# A minibinder for a polymerase beta nucleotidyltransferase domain

A leucine on one of the target's helices stood at the center of the starting interface, touched by two binder helices and a loop. The target was a polymerase beta nucleotidyltransferase domain-containing protein from the Patescibacteria group, and the binder had 75 residues. Every structure and verdict here came from computation, with no affinity measured.

Target: MKTNPLSKYQDKISELAQKHHISYLALFGSHARGEAKQDSDIDLLVDFKRTPDLIELYDAEQDYARLLKKDLDFVTVGGLNKYIKPYILPDLITLYGTRPTSIS

Starting binder: SPFYGVEDWREIMLIVSRTPFGPKGEAIAARMFEIFAELERVDAAGDDPVLLYRLLEQLGTLYVELKAEVAKMKQ

Here is the predicted structure of the unmutated complex.
């Protein structure tokens, strides 16, 4: 079981997920692999309970960026390219919710 | 290179279609819808991978611009 490097933020992560109607949030990339440097971006995979508009997506991104004190862009589950899935999926650390069957 | 293929763009264009942009964002979105329609046609024909790649690249560029417009709206 991989250690969650964001565990100290768990209450706020869950609060923001509820606020923004997020059904699944996961960490991937260098932070999930324990390879992050001080200036590494945070890579988040996100799924919403219903399709957001772009303003809603931006608002969620900004709330998490403020919480985690890092710039970040969400990668949506539906926007995840089939060619990069095999390189991302093994690293996923669930931060909130249930992993969708489309990426199981 | 674009993070997204044709099916991925279909979801992104749905997100764009739901978004209440100002006039500048609406113009960019309208251009994106024109390109996406051509992308779907070219993809269905399956015989022009160079044009397919260029259309994917054009969508990616416009999407970056559109996200920048959203950021301005939030200032």
């Amino acid at each position: 079981m991989k250690t969650n490097p964001l565990s100290k933020y768990q209450d706020k992560i869950s609060e923001l997920a509820q606020k923004h109607h997020i059904s699944y949030l996961a960490l991937f990339g260098s932070h999930a692999r324990g390879e992050a440097k001080q200036d590494s971006d945070i890579d988040l995979l996100v799924d919403f309970k219903r399709t957001p508009d772009l303003i809603e997506l931006y608002d969620a991104e900004q709330d998490y960026a403020r919480l985690l004190k890092k710039d970040l862009d969400f990668v949506t589950v539906g926007g995840l390219n089939k060619y990069i899935k095999p390189y991302i999926l093994p690293d996923l650390i669930t931060l909130y919710g249930t992993r969708p069957t489309s990426i199981s | 290179s674009p993070f997204y293929g044709v099916e991925d763009w279909r979801e992104i264009m749905l997100i764009v279609s739901r978004t209440p942009f100002g006039p500048k964002g609406e113009a960019i979105a309208a251009r994106m819808f024109e390109i996406f329609a051509e992308l779907e046609r070219v993809d269905a024909a399956g015989d022009d991978p160079v044009l397919l790649y260029r259309l994917l690249e054009q969508l990616g560029t416009l999407y970056v611009e559109l996200k920048a417009e959203v950021a301005k709206m939030k200032q």

That leucine, target L54, formed a hydrophobic patch with I55 and Y58. The binder's N-terminal residues lay along a target loop near G78, G79 and N81. Each design was compared with the parent sequence, meaning the best one so far. All substitutions were in the binder.

## P20→K

P20→K was computed to be favorable and entered the parent sequence. The loop proline had rested on target I55, which lysine only grazed, while binder D8 gained a hydrogen bond to target N81. The local contacts did not explain the improvement.

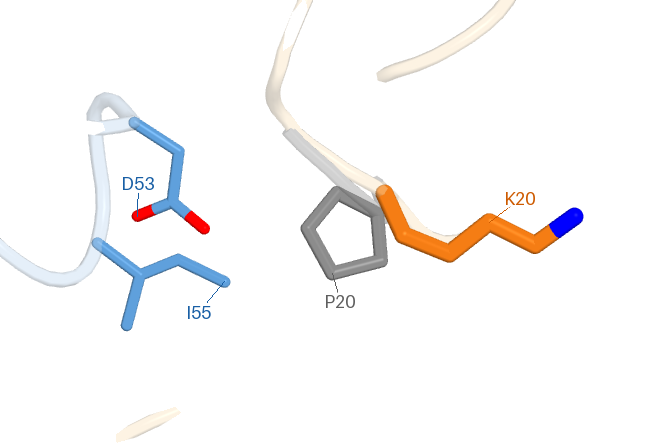
P20→K near target D53 and I55, with the old side chain gray, the new one orange and target residues blue. Throughout, dashed lines are the polar contacts of just the one model drawn; only those that persist from model to model count as bonds in the text.

## T19→F

T19→F was predicted to diminish binding greatly. Threonine had fitted against target D53, L54 and I55 and hydrogen-bonded to the L54 backbone. With phenylalanine, the complex could not be modelled reliably. This loop position probably needed a small polar group.

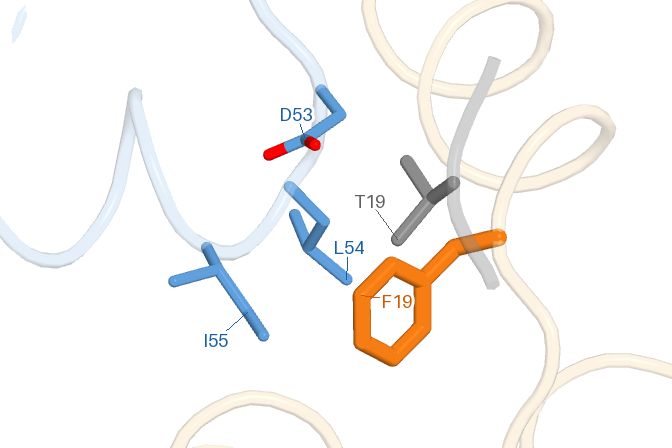
T19→F beside target D53, L54 and I55.

## F3→N, E11→Y and R18→S

Together, F3→N, E11→Y and R18→S were computed to be unfavorable. Tyrosine extended the contacts of position 11 from target G78 and G79 to T51 and T76. However, N3 lost the backbone hydrogen bond to target N81, and S18 gave up arginine's packing and its bond to the target T51 backbone. Those losses may have outweighed the gain.

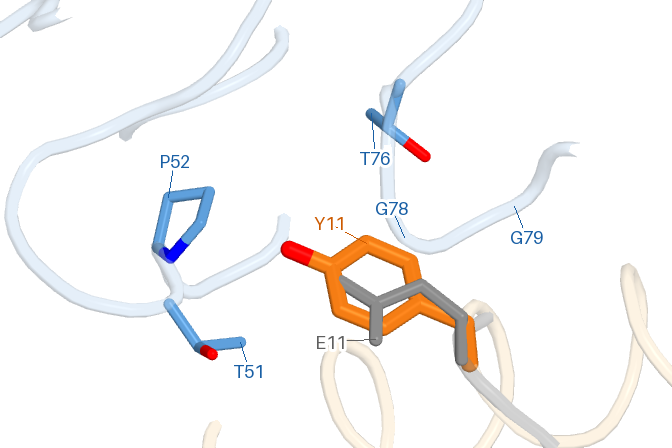
E11→Y among target T51, P52, T76, G78 and G79.

## E11→Q and I15→E

The pair E11→Q and I15→E was predicted to diminish binding sharply. In the first helix, isoleucine had packed against target P52, D53 and L54, whereas glutamate merely brushed them. Q11 kept target G78 but lost G79, and binder D8 lost its bond to target N81. A charge beside the hydrophobic patch was a plausible cause, though it was not tested alone.

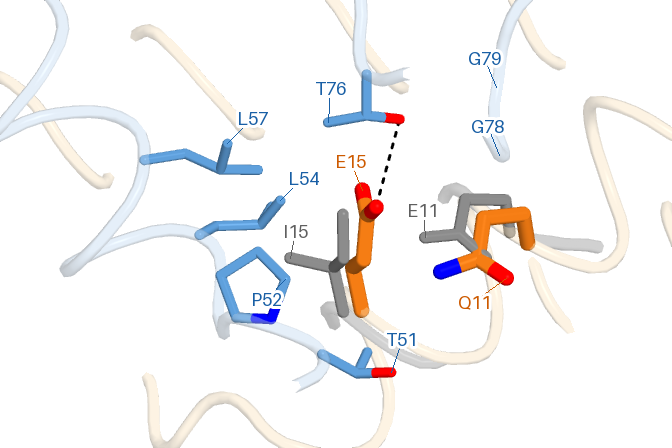
I15→E and E11→Q with target P52, L54, L57, G78 and G79.

## L66→V

L66→V was computed to be neutral, and the parent sequence stayed. Leucine in the third helix had reached target L54, while the shorter valine scarcely did. This contact appeared dispensable.

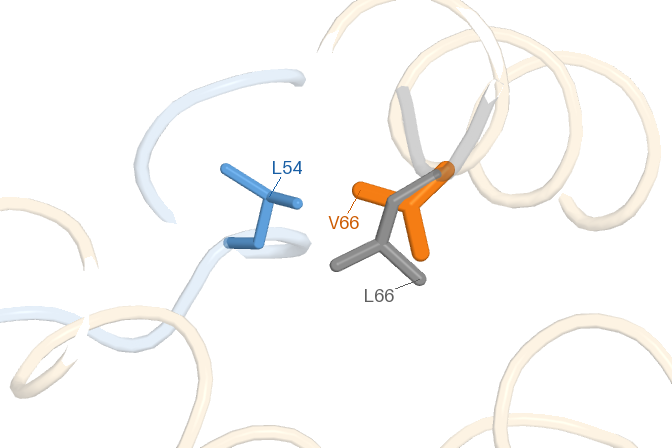
L66→V opposite target L54.

## A71→E

No appreciable change in binding was predicted for A71→E, which was not adopted. Alanine and glutamate both lay against target Y58, suggesting room for the carboxylate to remain in solvent.

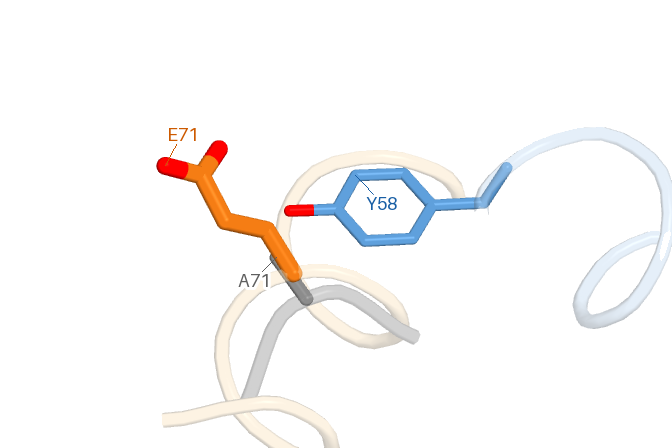
A71→E next to target Y58.

## R18→W

R18→W was computed to be unfavorable. Tryptophan retained packing on target T51 and D53, added P52, and moved the hydrogen bond from the T51 backbone to that of P52. Binder K67 also gained a salt bridge to target E61. The contacts did not account for the decline, although arginine's positive charge may have suited the acidic D53.

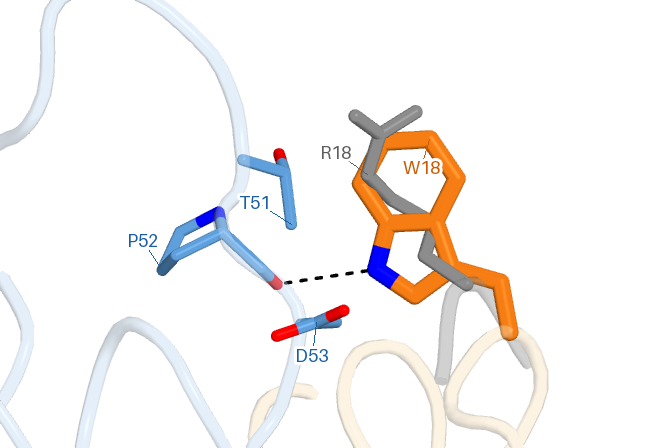
R18→W alongside target T51, P52 and D53.

## E11→A, F21→V and Y63→H

Combining E11→A, F21→V and Y63→H was predicted to diminish binding. Both aromatic residues had covered target L54, but V21 made no lasting contact and H63 hardly reached it. A11 lost target G79, binder T19 lost packing on target D53 and I55, and binder D8 lost its bond to target N81. Poorer burial of the leucine probably contributed.

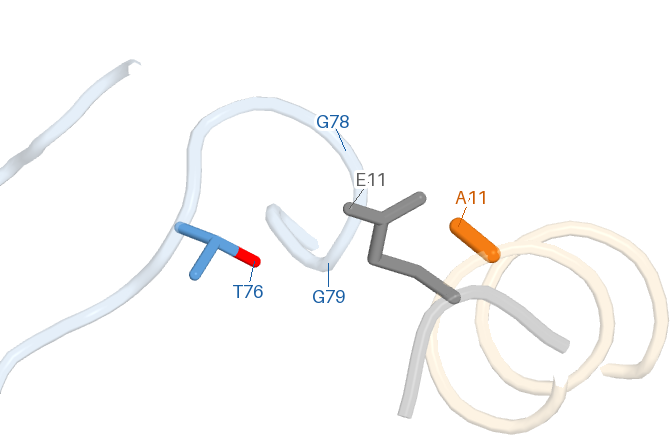
E11→A near target T76, G78 and G79.

## S1→N and A71→L

S1→N with A71→L was computed to be unfavorable. The terminal residue lost a faint contact with target D73, and leucine lay on target Y58 as alanine had. These small differences left the result unexplained.

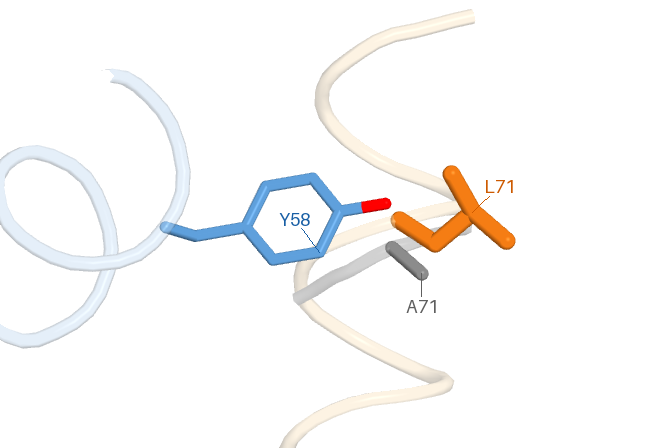
A71→L against target Y58.

## D8→S and E11→V

D8→S and E11→V together were predicted to boost binding greatly, and both joined the parent sequence. Aspartate had hydrogen-bonded to target N81. Serine instead bonded to the backbone of target G79, including a link between the two main chains. Valine packed on target T76 and G78, where glutamate had met G78 and G79.

Binder F3 also settled onto target F28, V75 and I88. Removing two carboxylates may have let the helix approach the glycine-containing loop more closely and brought the ring into this hydrophobic pocket.

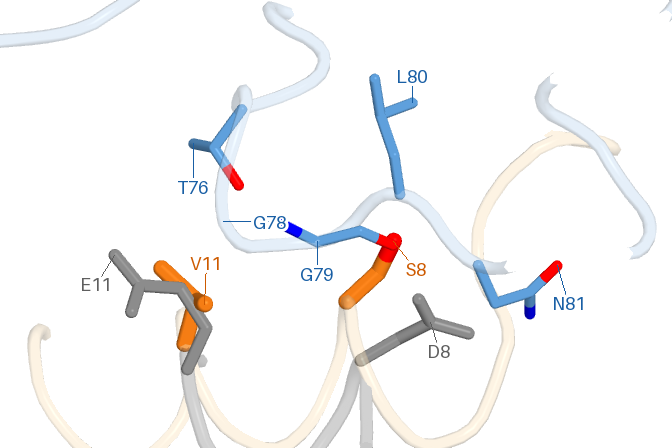
E11→V and D8→S along target T76, G78, G79 and N81.

## F3→W, S8→Q and L14→E

The combination of F3→W, S8→Q and L14→E was computed to be favorable and became the parent sequence. Tryptophan kept phenylalanine's partners, added target I84 and Y87, and hydrogen-bonded to target D43. Glutamine preserved the main-chain link to target G79, packed on V75 and T76, and bonded to both the side chain and backbone of T76.

E14 largely surrendered leucine's contact with target T51, while binder Y4 and K67 gained packing on target D73 and Y58, respectively. No substitution could be credited individually.

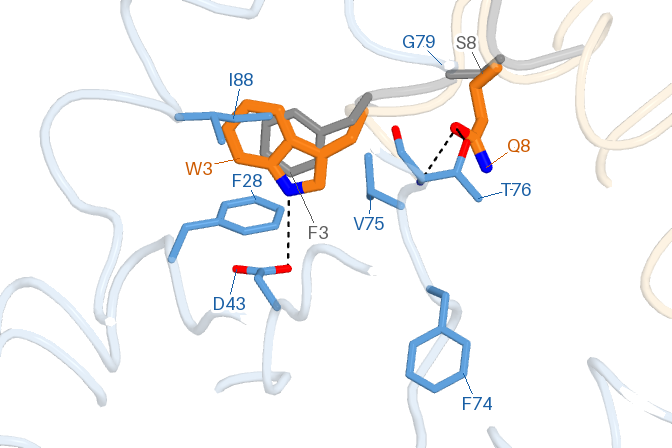
F3→W and S8→Q with target F28, D43, V75, T76, G79 and I88.

## Y4→W, E7→Q and I12→P

A large drop in binding was predicted for Y4→W, E7→Q and I12→P. W4 lost tyrosine's packing on target D73 and F74 and its bond to the F74 backbone. Q7 lost glutamate's bond to target N81. Isoleucine had only skimmed target L57, but proline, lacking a backbone NH, may have distorted the first helix. Binder W3 and Q8 also lost bonds to target D43 and the T76 backbone, respectively.

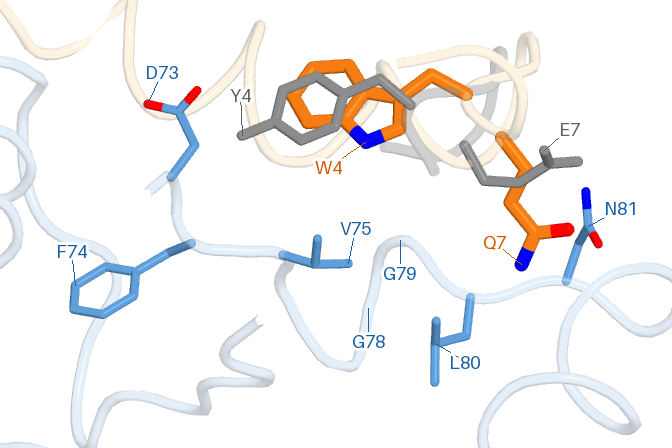
E7→Q and Y4→W near target D73, F74, V75, G79 and N81.

## I12→R, V70→Q and A71→V

I12→R, V70→Q and A71→V were computed to be strongly unfavorable as a set. Arginine gained a salt bridge to target E61 and a bond to the target F74 backbone, and V71 stayed on target Y58. Yet V70 had spanned target L54, I55 and Y58, whereas glutamine reached only I55. Binder T19 and Y4 lost packing too. The new polar bonds apparently could not offset the disturbed packing.

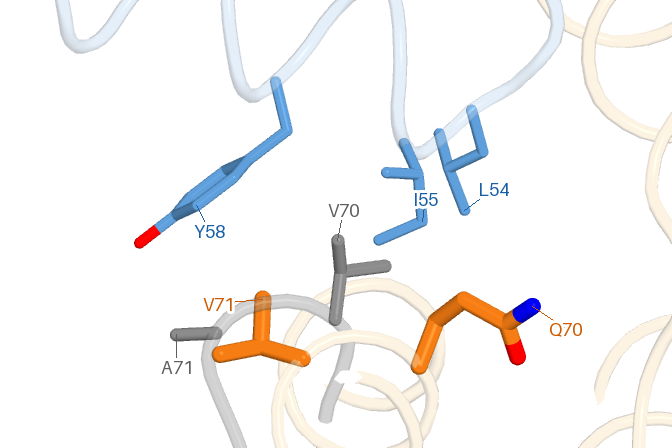
V70→Q and A71→V facing target L54, I55 and Y58.

## W3→S and Q8→D

W3→S with Q8→D was predicted to diminish binding. Serine vacated the target pocket around F28, V75 and I88. Aspartate touched only target G79, without glutamine's hydrogen bonds. Either loss could have been responsible.

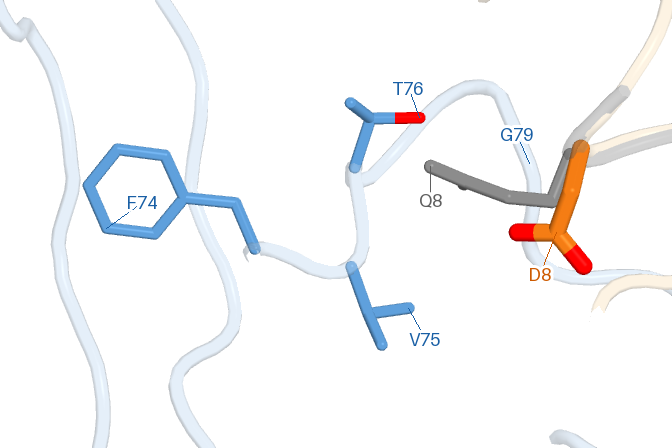
Q8→D beside target F74, V75, T76 and G79.

## W3→Y and Y53→N

The computed effect of W3→Y and Y53→N was negligible, so the parent sequence was retained. Tyrosine still packed on target F28, V75 and I88, but lacked the contacts with I84 and Y87 and the bond to D43. Binder position 53 stayed off the interface. An aromatic ring in the pocket thus seemed more important than tryptophan's additional contacts.

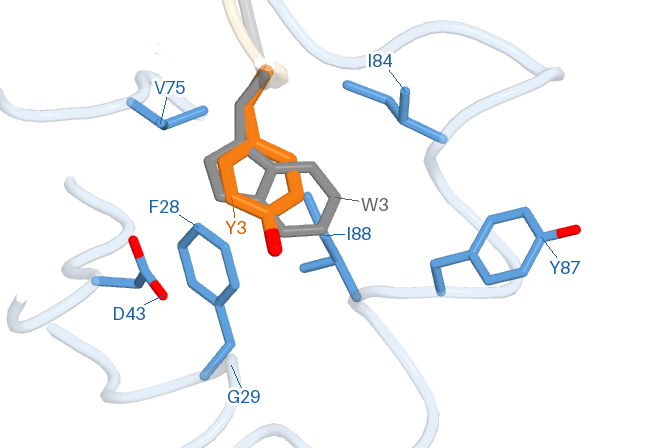
W3→Y among target F28, D43, V75, I84, Y87 and I88.

## T19→N

T19→N left predicted binding essentially unchanged and was not carried forward. Asparagine lost target I55 but kept the packing on D53 and L54 and the bond to the L54 backbone. Compared with phenylalanine, this supported a preference for a compact hydrogen-bonding residue.

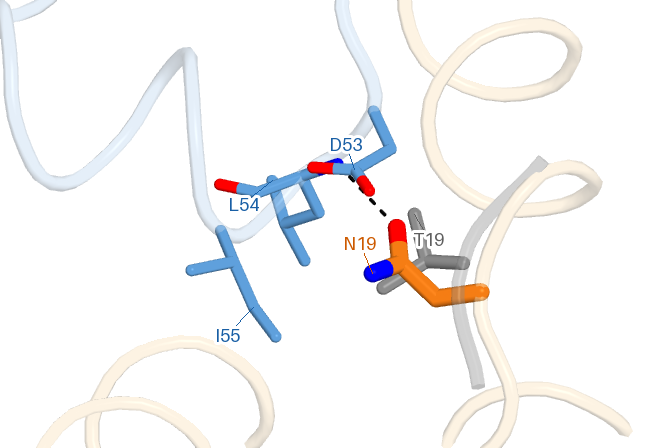
T19→N against target D53, L54 and I55.

## What the predictions favored

The best design differed from the start by F3→W, D8→Q, E11→V, L14→E and P20→K. It was predicted to bind far better, with a confidently modelled interface.

Final binder: SPWYGVEQWRVIMEIVSRTKFGPKGEAIAARMFEIFAELERVDAAGDDPVLLYRLLEQLGTLYVELKAEVAKMKQ

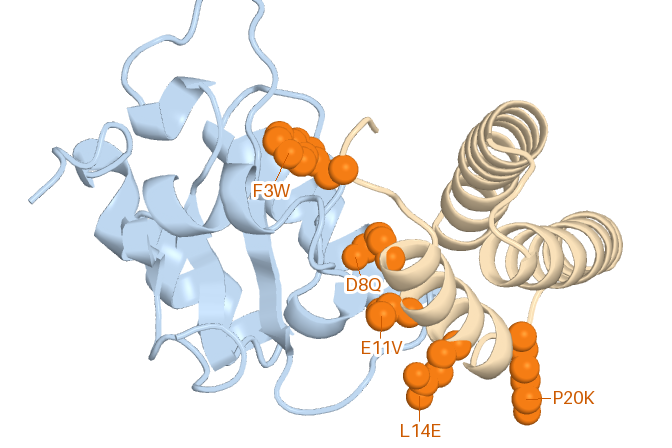
The final complex, with the target pale blue, the binder pale orange and side chains that differ from the start as orange spheres.

Around target L54, I55 and Y58, the predictions favored nonpolar cover from binder I15, F21, Y63 and V70, although these were changed only in combinations. Position 19 called for a small polar residue bonding to the target L54 backbone, and position 18 fared better with arginine than with tryptophan.

At the target pocket formed by F28, V75 and I88, the predictions favored an aromatic residue at binder position 3. The target loop from F74 to N81 suited a neutral hydrogen-bonding residue at binder position 8 and a compact hydrophobic one at 11, supported by Y4 and E7. Features to avoid were a bulky ring at 19 and, on the less certain evidence of combined substitutions, polar side chains at 15 or 70, proline within the first helix, and an empty aromatic pocket.